The starting design is a nanobody that sits with its CDR2 loop against a strand of its target, a bacterial GIY-YIG nuclease family protein. Every structure and binding outcome here comes from computation rather than measurement.

Target: MKEHRYFVYILTNAGRTVLYTGVTNDLARRLQEHAGGTHDGFTKKYRVRHLLYYEEFGWIQEAIAREKQIKSWPRRRKEALVGSVNPGWVFLEGSFRNVIPGDKP

Starting nanobody: DVQLVESGGGLVQAGGSLRLSCAASGFTVRSSYMYWGRQAPGKGREWVSFIIPGLGATAYASSVKGRFTISRDNAKNTLYLQMNNLKPEDTALYYCAKVSISNGDIKKSWGQGTQVTVSS

Folding the sequences together gives this model.
Amino acid sequence: MKEHRYFVYILTNAGRTVLYTGVTNDLARRLQEHAGGTHDGFTKKYRVRHLLYYEEFGWIQEAIAREKQIKSWPRRRKEALVGSVNPGWVFLEGSFRNVIPGDKP
Amino acid sequence: DVQLVESGGGLVQAGGSLRLSCAASGFTVRSSYMYWGRQAPGKGREWVSFIIPGLGATAYASSVKGRFTISRDNAKNTLYLQMNNLKPEDTALYYCAKVSISNGDIKKSWGQGTQVTVSS
Repeated sequence: MKEHRYFVYILTNAGRTVLYTGVTNDLARRLQEHAGGTHDGFTKKYRVRHLLYYEEFGWIQEAIAREKQIKSWPRRRKEALVGSVNPGWVFLEGSFRNVIPGDKP
Repeated sequence: DVQLVESGGGLVQAGGSLRLSCAASGFTVRSSYMYWGRQAPGKGREWVSFIIPGLGATAYASSVKGRFTISRDNAKNTLYLQMNNLKPEDTALYYCAKVSISNGDIKKSWGQGTQVTVSS
């Protein structure tokens, strides 16, 4: 049975000086796109590709509303959210590196 | 009611292993941010490891990376911490915790802890 899952996520650069909020239905693929610099100009220009945080939703409308809410926050509030969940500001994309679209078993 | 009950602590020699369990009730582990933390005598509390809802991305504090493994059994609604190559510095009260995020509200709950003592 196919389940619809949506993710709101927060990325940063290596220096943790820039925060980017996005939404997707396939977080692993989206992280691969950000790592390759092919997704959008902002994340490519500022090398924003490291995952700090994500939330999962069953409904796209909830994910979109949450993304807009987070994007509207000043940086300090985004930092508080990240720090509450990821106190070490550890880059999480490594958990997804072995899930590459197109790989044959 | 949210409850978190840790178990599996004890006395172990350096280089040994322990597996901690955190039995959860009143919520679903798969749908929660789940954590292991510890507090050593005379030191502040520190985070050890966490696992994120759904996809289950994991993270580890640098002091334990490569030695500790966080996992969950969603059917048993239980969180685990496999601790290998234990060092005297790992001696602490270990507790699990959850963080709930709802409409921008952040709520933390944690258990009473289980003591791990590593002798040299």

Numbering runs sequentially along each chain, without an antibody scheme. In CDR2, the backbones of P53, G56 and A57 hydrogen-bond to target Y54, and I52 rests against it. Binder L55 meets target F7, L27 and F96, while binder W47, F50 and A59 cover the target stretch from N86 to L92. In CDR1, Y33 and Y35 lean on target V85, and in CDR3, I101 and I106 reach target L81.

Each mutant is compared with its parent, the best design so far.

## Positions 33, 52 and 57

Does Y33→W/I52→V/A57→D give better affinity than the parent has? No, predicted affinity is poorer. All three original residues contact target Y54. The mutant cannot be placed reliably, so any reason is an inference, but aspartate may sit badly where alanine fits against target Y54 and F96.

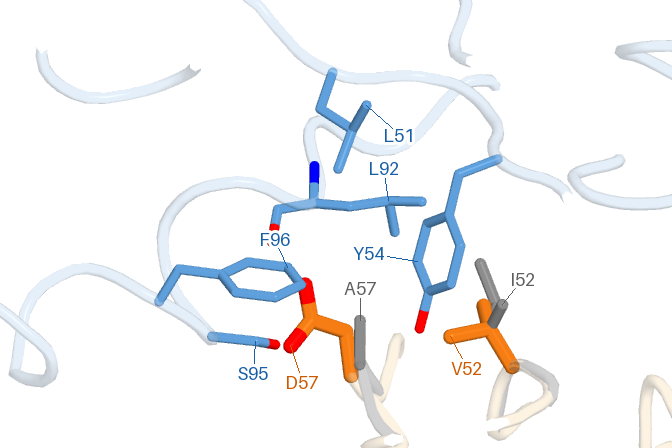
A57→D and I52→V overlaid on the parent's pose near target Y54 and F96, with old side chains gray, new ones orange and target residues blue. Each close-up shows one of several predicted models, with close polar atoms joined by dashes; the text counts only contacts that most of the models share.

## Positions 58, 101 and 104

Would one expect T58→I/I101→L/G104→Q to bind less well? No, comparable binding is expected, and the parent stays. Binder 58 keeps its backbone hydrogen bond to target S95, L101 trades target L81 for V85, and Q104 bonds to target R77, with no net benefit.

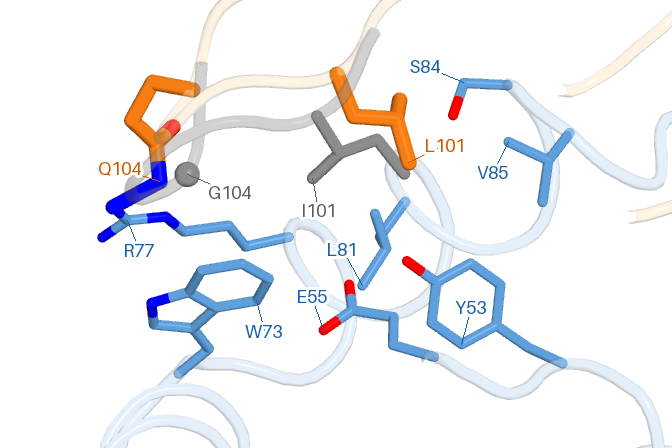
I101→L and G104→Q near target Y53, R77 and V85.

## Positions 35, 56 and 101

Does binding get worse or better with Y35→V/G56→V/I101→M? Worse, the prediction says, with no dependable pose. Valine cannot make Y35's hydrogen bond to the target V85 backbone, and a branched residue at 56 may strain the loop beside target Y54.

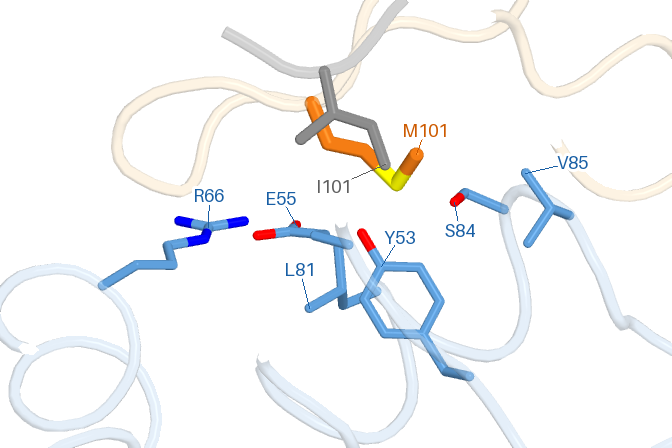
I101→M near target Y53 and L81.

## Positions 50, 104 and 106

True or false: would F50→K/G104→Q/I106→T cost some binding? True, much is predicted to be lost. The mutant's placement is uncertain, but polar side chains replace two hydrophobic contacts: F50 against target P87 and L92, and I106 against target L81.

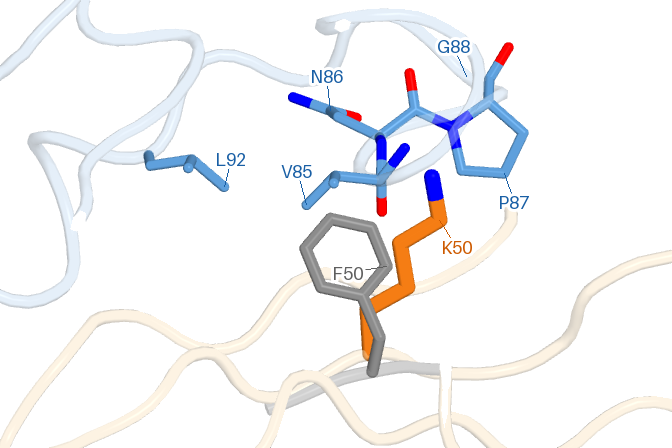
F50→K overlaid on the parent's pose near target N86, P87 and L92.

## Positions 50, 101 and 104

What does F50→M/I101→L/G104→E do to binding strength? Computed strength decreases, and no clear pose emerges. L101 appears in an earlier neutral mutant, so suspicion falls on the missing F50 ring or on glutamate, which replaces a glycine that only grazes target R66.

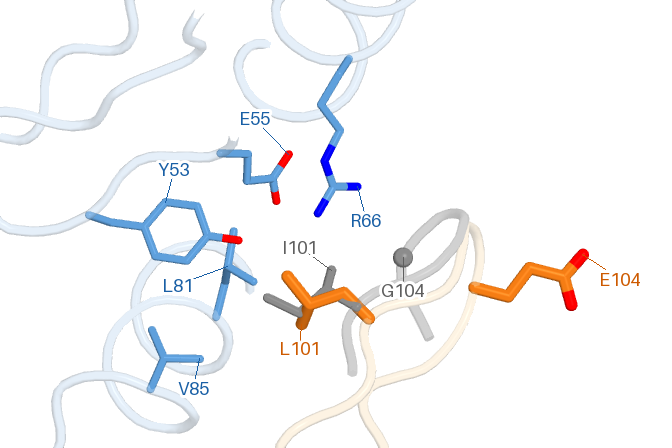
I101→L and G104→E near target Y53, R66 and L81.

## Positions 50, 59 and 99

Does F50→I/A59→V/V99→Q improve on the parent's affinity? No, modelled affinity is far poorer. F50 and A59 lie against target P87 and V90 respectively, where branched replacements may fit badly, while binder V99 only brushes target S84. Without a trustworthy pose, the cause stays open.

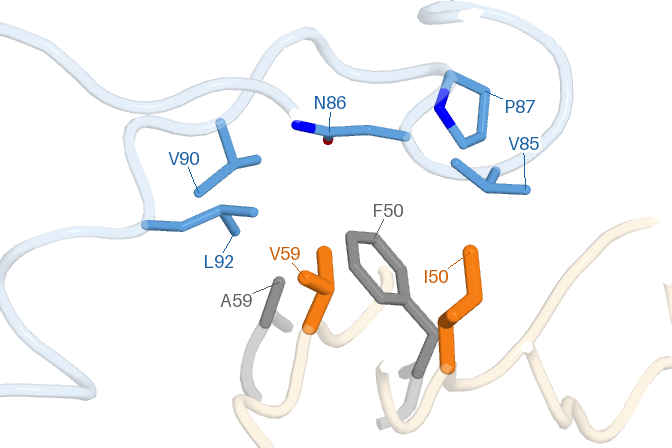
F50→I and A59→V near target P87, V90 and L92.

## Positions 53, 55 and 101

Is weaker binding expected from P53→R/L55→F/I101→W? Yes, much weaker binding is predicted. All three side chains grow, and CDR2 loses a proline that may shape it for bonding to target Y54. Crowding is plausible, though there is no reliable structure to show it.

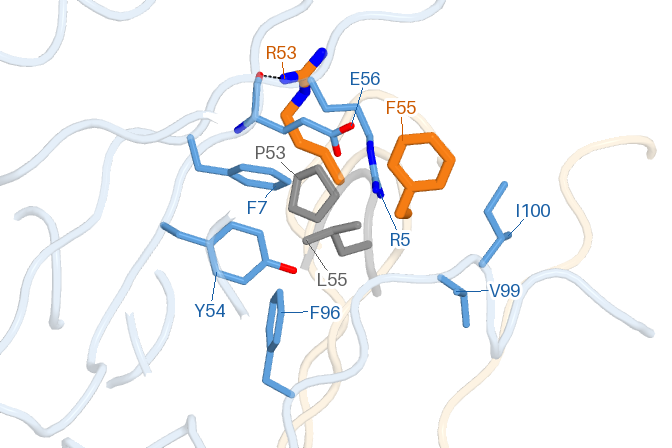
L55→F and P53→R near target F7, Y54 and F96.

## Glutamine at 50

Is binding worse or better with F50→Q alone? Far worse, by the prediction. The parent's ring covers target N86, P87 and L92. A long, polar glutamine probably replaces that packing poorly, and the mutant finds no settled position.

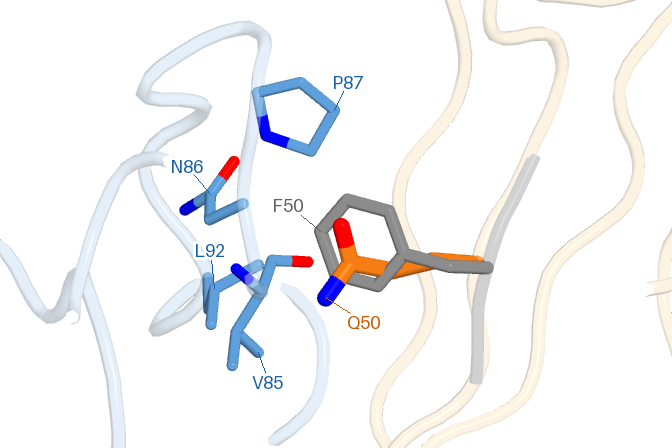
F50→Q overlaid on the parent's pose near target N86, P87 and L92.

## Positions 35, 52 and 104

Is it true that Y35→E/I52→V/G104→R costs binding? Yes, the predicted loss is large, and the pose is unresolved. Glutamate puts a charge where tyrosine meets hydrophobic target V85, and valine offers target Y54 less surface. Either could contribute, as could the arginine.

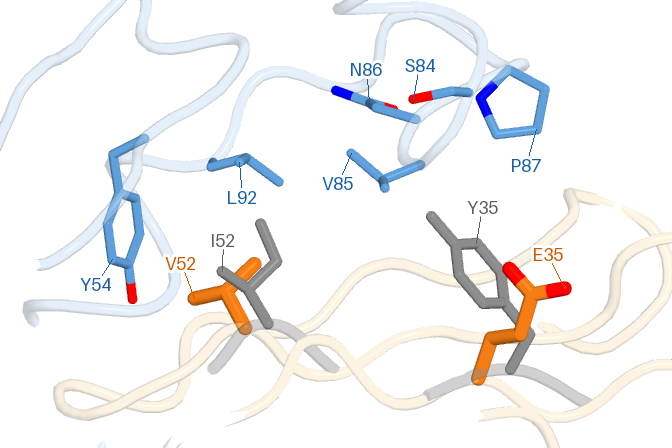
Y35→E and I52→V near target Y54 and V85.

## Leucine at 54

How does G54→L affect binding strength? Predicted strength decreases. The glycine only skims target E56 and the mutant has no convincing pose, so contacts don't explain this. The CDR2 turn may need glycine's flexibility.

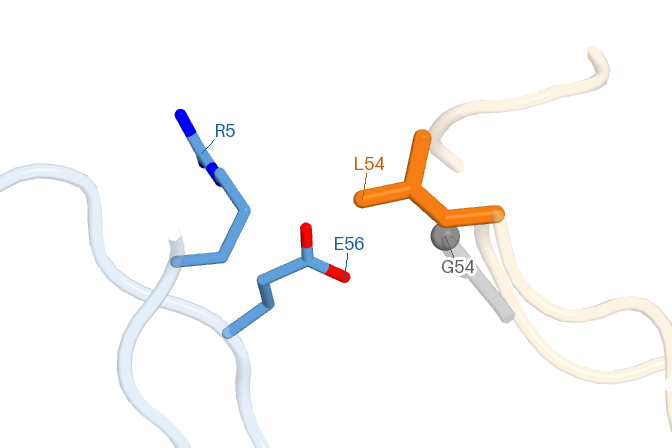
G54→L near target R5 and E56.

## Positions 35, 50 and 101

Does Y35→H/F50→Y/I101→P raise affinity? No, computed affinity is far poorer, with no firm placement. The changes alter two rings along target V85 to P87, and proline may distort CDR3 where I101 meets target Y53 and L81. Their effects cannot be separated.

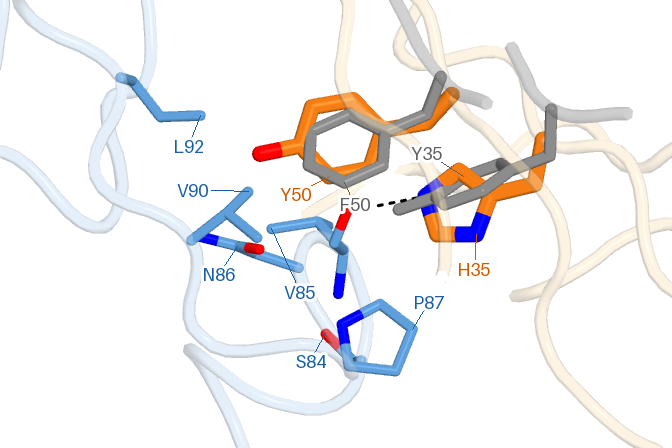
F50→Y and Y35→H near target V85, P87 and L92.

## Valine at 101

Should we expect I101→V to bind less well? No, similar binding is expected, and the parent is kept. The shorter valine only brushes target Y53, L81 and V85, which suggests that isoleucine's closer packing adds little.

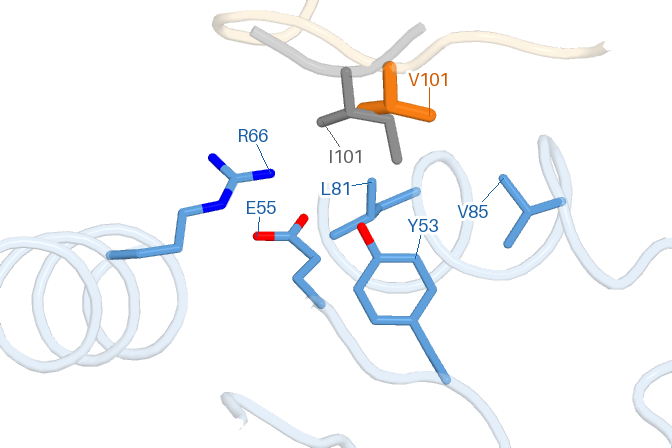
I101→V near target Y53, L81 and V85.

## Leucine at 50

Does F50→L make binding worse or better? Worse, in the model, and the pose is uncertain. Leucine is still hydrophobic, so that property alone seems insufficient to replace the ring against target P87 and L92 in this parent.

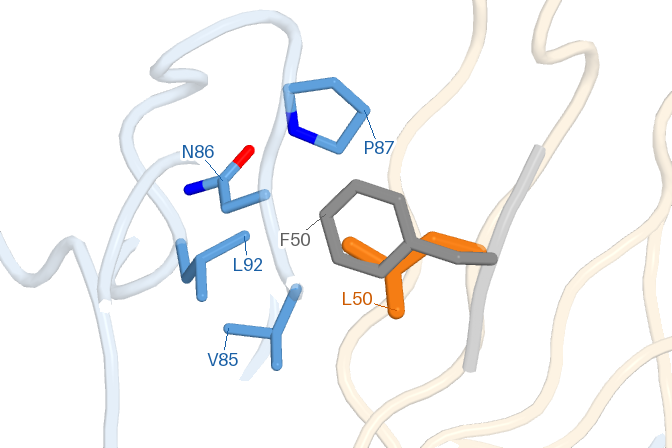
F50→L near target N86, P87 and L92.

## Phenylalanine at 52

True or false: would I52→F give up some binding? False, the predicted gain is large, and this mutant becomes the parent. Isoleucine contacts only target Y54, whereas phenylalanine reaches target Y53, Y54, V85 and L92, apparently filling a hydrophobic hollow. Binder A57 now also meets target L92, and binder V99 meets target V85, although Y35 loses both its packing and its hydrogen bond there.

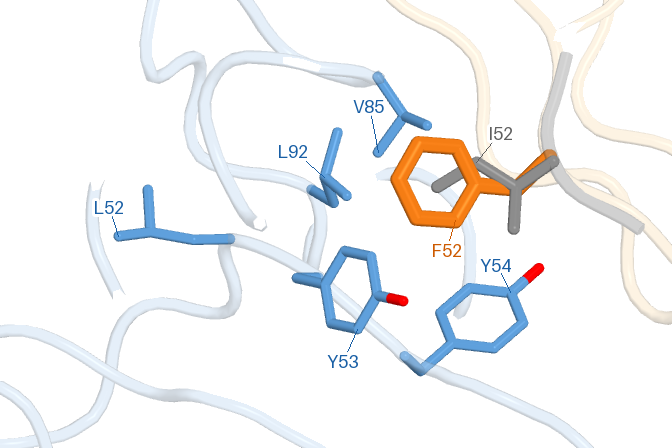
I52→F among target Y53, Y54, V85 and L92.

## Positions 33, 52 and 53

What is the impact of Y33→M/F52→D/P53→Y? Modelled binding strength falls sharply, leaving no credible pose. Aspartate probably suits the hydrophobic surroundings of F52 poorly. The mutant also gives up the CDR2 proline and the Y33 hydroxyl that bonds to the target Y54 backbone.

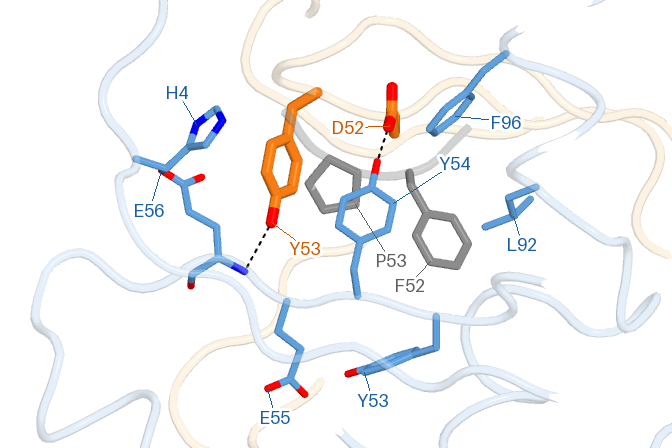
F52→D and P53→Y near target Y53, Y54 and L92.

## Leucine at 33

Does Y33→L give better affinity than the parent has? No, predicted affinity is far poorer. Leucine still touches target V85 but loses the contact with target Y53 and the hydrogen bond to the Y54 backbone. Binder F52 and V99 also come away from target V85, suggesting that the tyrosine helps seat its neighbours.

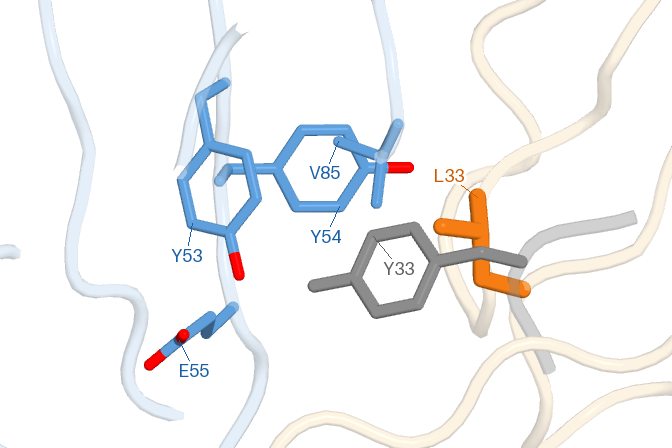
Y33→L near target Y53, Y54 and V85.

## Positions 99, 103 and 104

Is V99→I/N103→Y/G104→D expected to bind less well than the parent? No, better binding is predicted, and all three changes carry forward. I99 stays against target V85. Where N103 has no steady partner, Y103 lies on target Q69 and hydrogen-bonds through its backbone to target R66. D104 bonds to Q69 too, and forms a salt bridge with target R77, which glycine only grazes. Binder Y35 regains its hold on target V85, while Y33 slips off target Y53. No single change can take the credit.

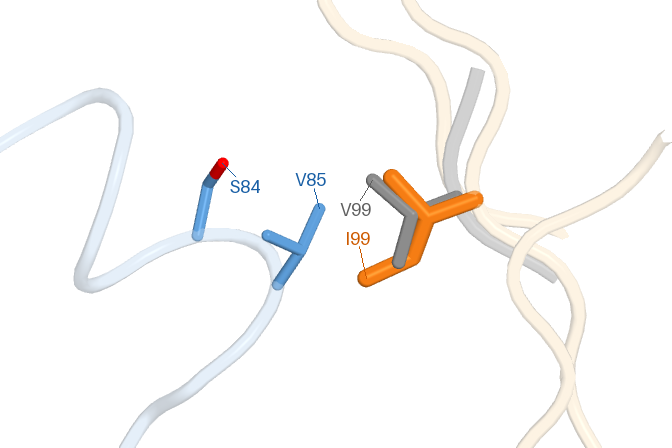
V99→I near target S84 and V85.

## Threonine at 50

Does binding get worse or better with F50→T? Better, the prediction says, and the change is kept. The ring's contacts with target N86 and L92 give way to a threonine that rests on target V85 and hydrogen-bonds to its backbone, taking over from binder Y35. Y33 returns to target Y53 and I106 to target L81, while I101 leaves V85.

Why does threonine succeed after other replacements fail? Its short side chain may put a hydroxyl just where the backbone can use it. But those mutants lack F52 and the new CDR3, so the setting may matter too.

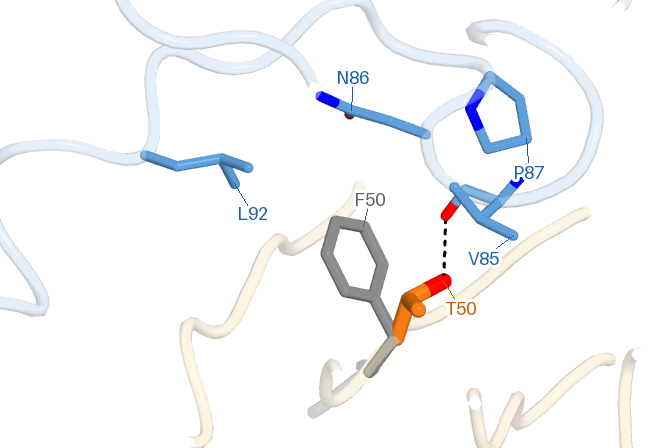
F50→T near target V85, N86 and L92.

## What this target wants

The best design carries F50→T/I52→F/V99→I/N103→Y/G104→D. It is predicted to bind far better than the start, with a confidently modelled interface.

Its sequence: DVQLVESGGGLVQAGGSLRLSCAASGFTVRSSYMYWGRQAPGKGREWVSTIFPGLGATAYASSVKGRFTISRDNAKNTLYLQMNNLKPEDTALYYCAKISISYDDIKKSWGQGTQVTVSS

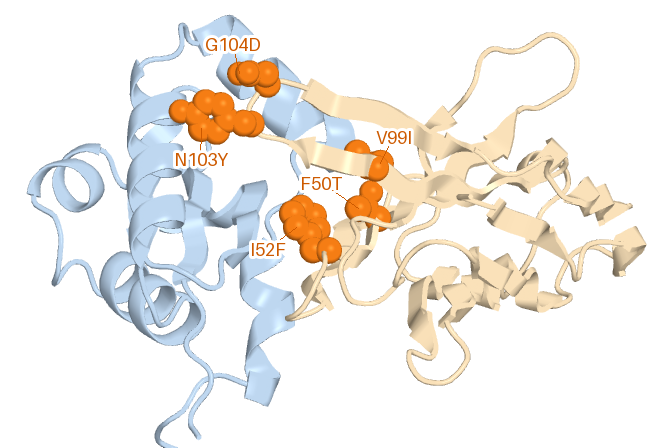
The whole final complex, with the target pale blue, the binder pale orange and side chains that differ from the start as orange spheres.

The predictions favor an aromatic core against target Y53, Y54, V85 and L92: phenylalanine at binder 52 to span them, and tyrosine at 33 to pack and bond to the backbone. Around it, they favor keeping CDR2 from P53 to A57, with its backbone bonds to target Y54 and with L55 against target F7, L27 and F96. Binder W47 and A59 cover the loop at target V90.

With that core and the revised CDR3 in place, small, hydrogen-bonding threonine is favored at 50. CDR3 does well with aliphatic residues at 99, 101 and 106 along the target helix from L81 to V85, with some latitude at 101. Y103 and D104 are favored only as a set with I99, and the D104 salt bridge is not among the final design's contacts.

The predictions argue against leucine at 33 or 54 and, in the starting design, glutamine or leucine at 50. Less certainly, since these changes come in groups, they also disfavor acidic residues at 35, 52 or 57 and extra bulk in the CDR2 turn.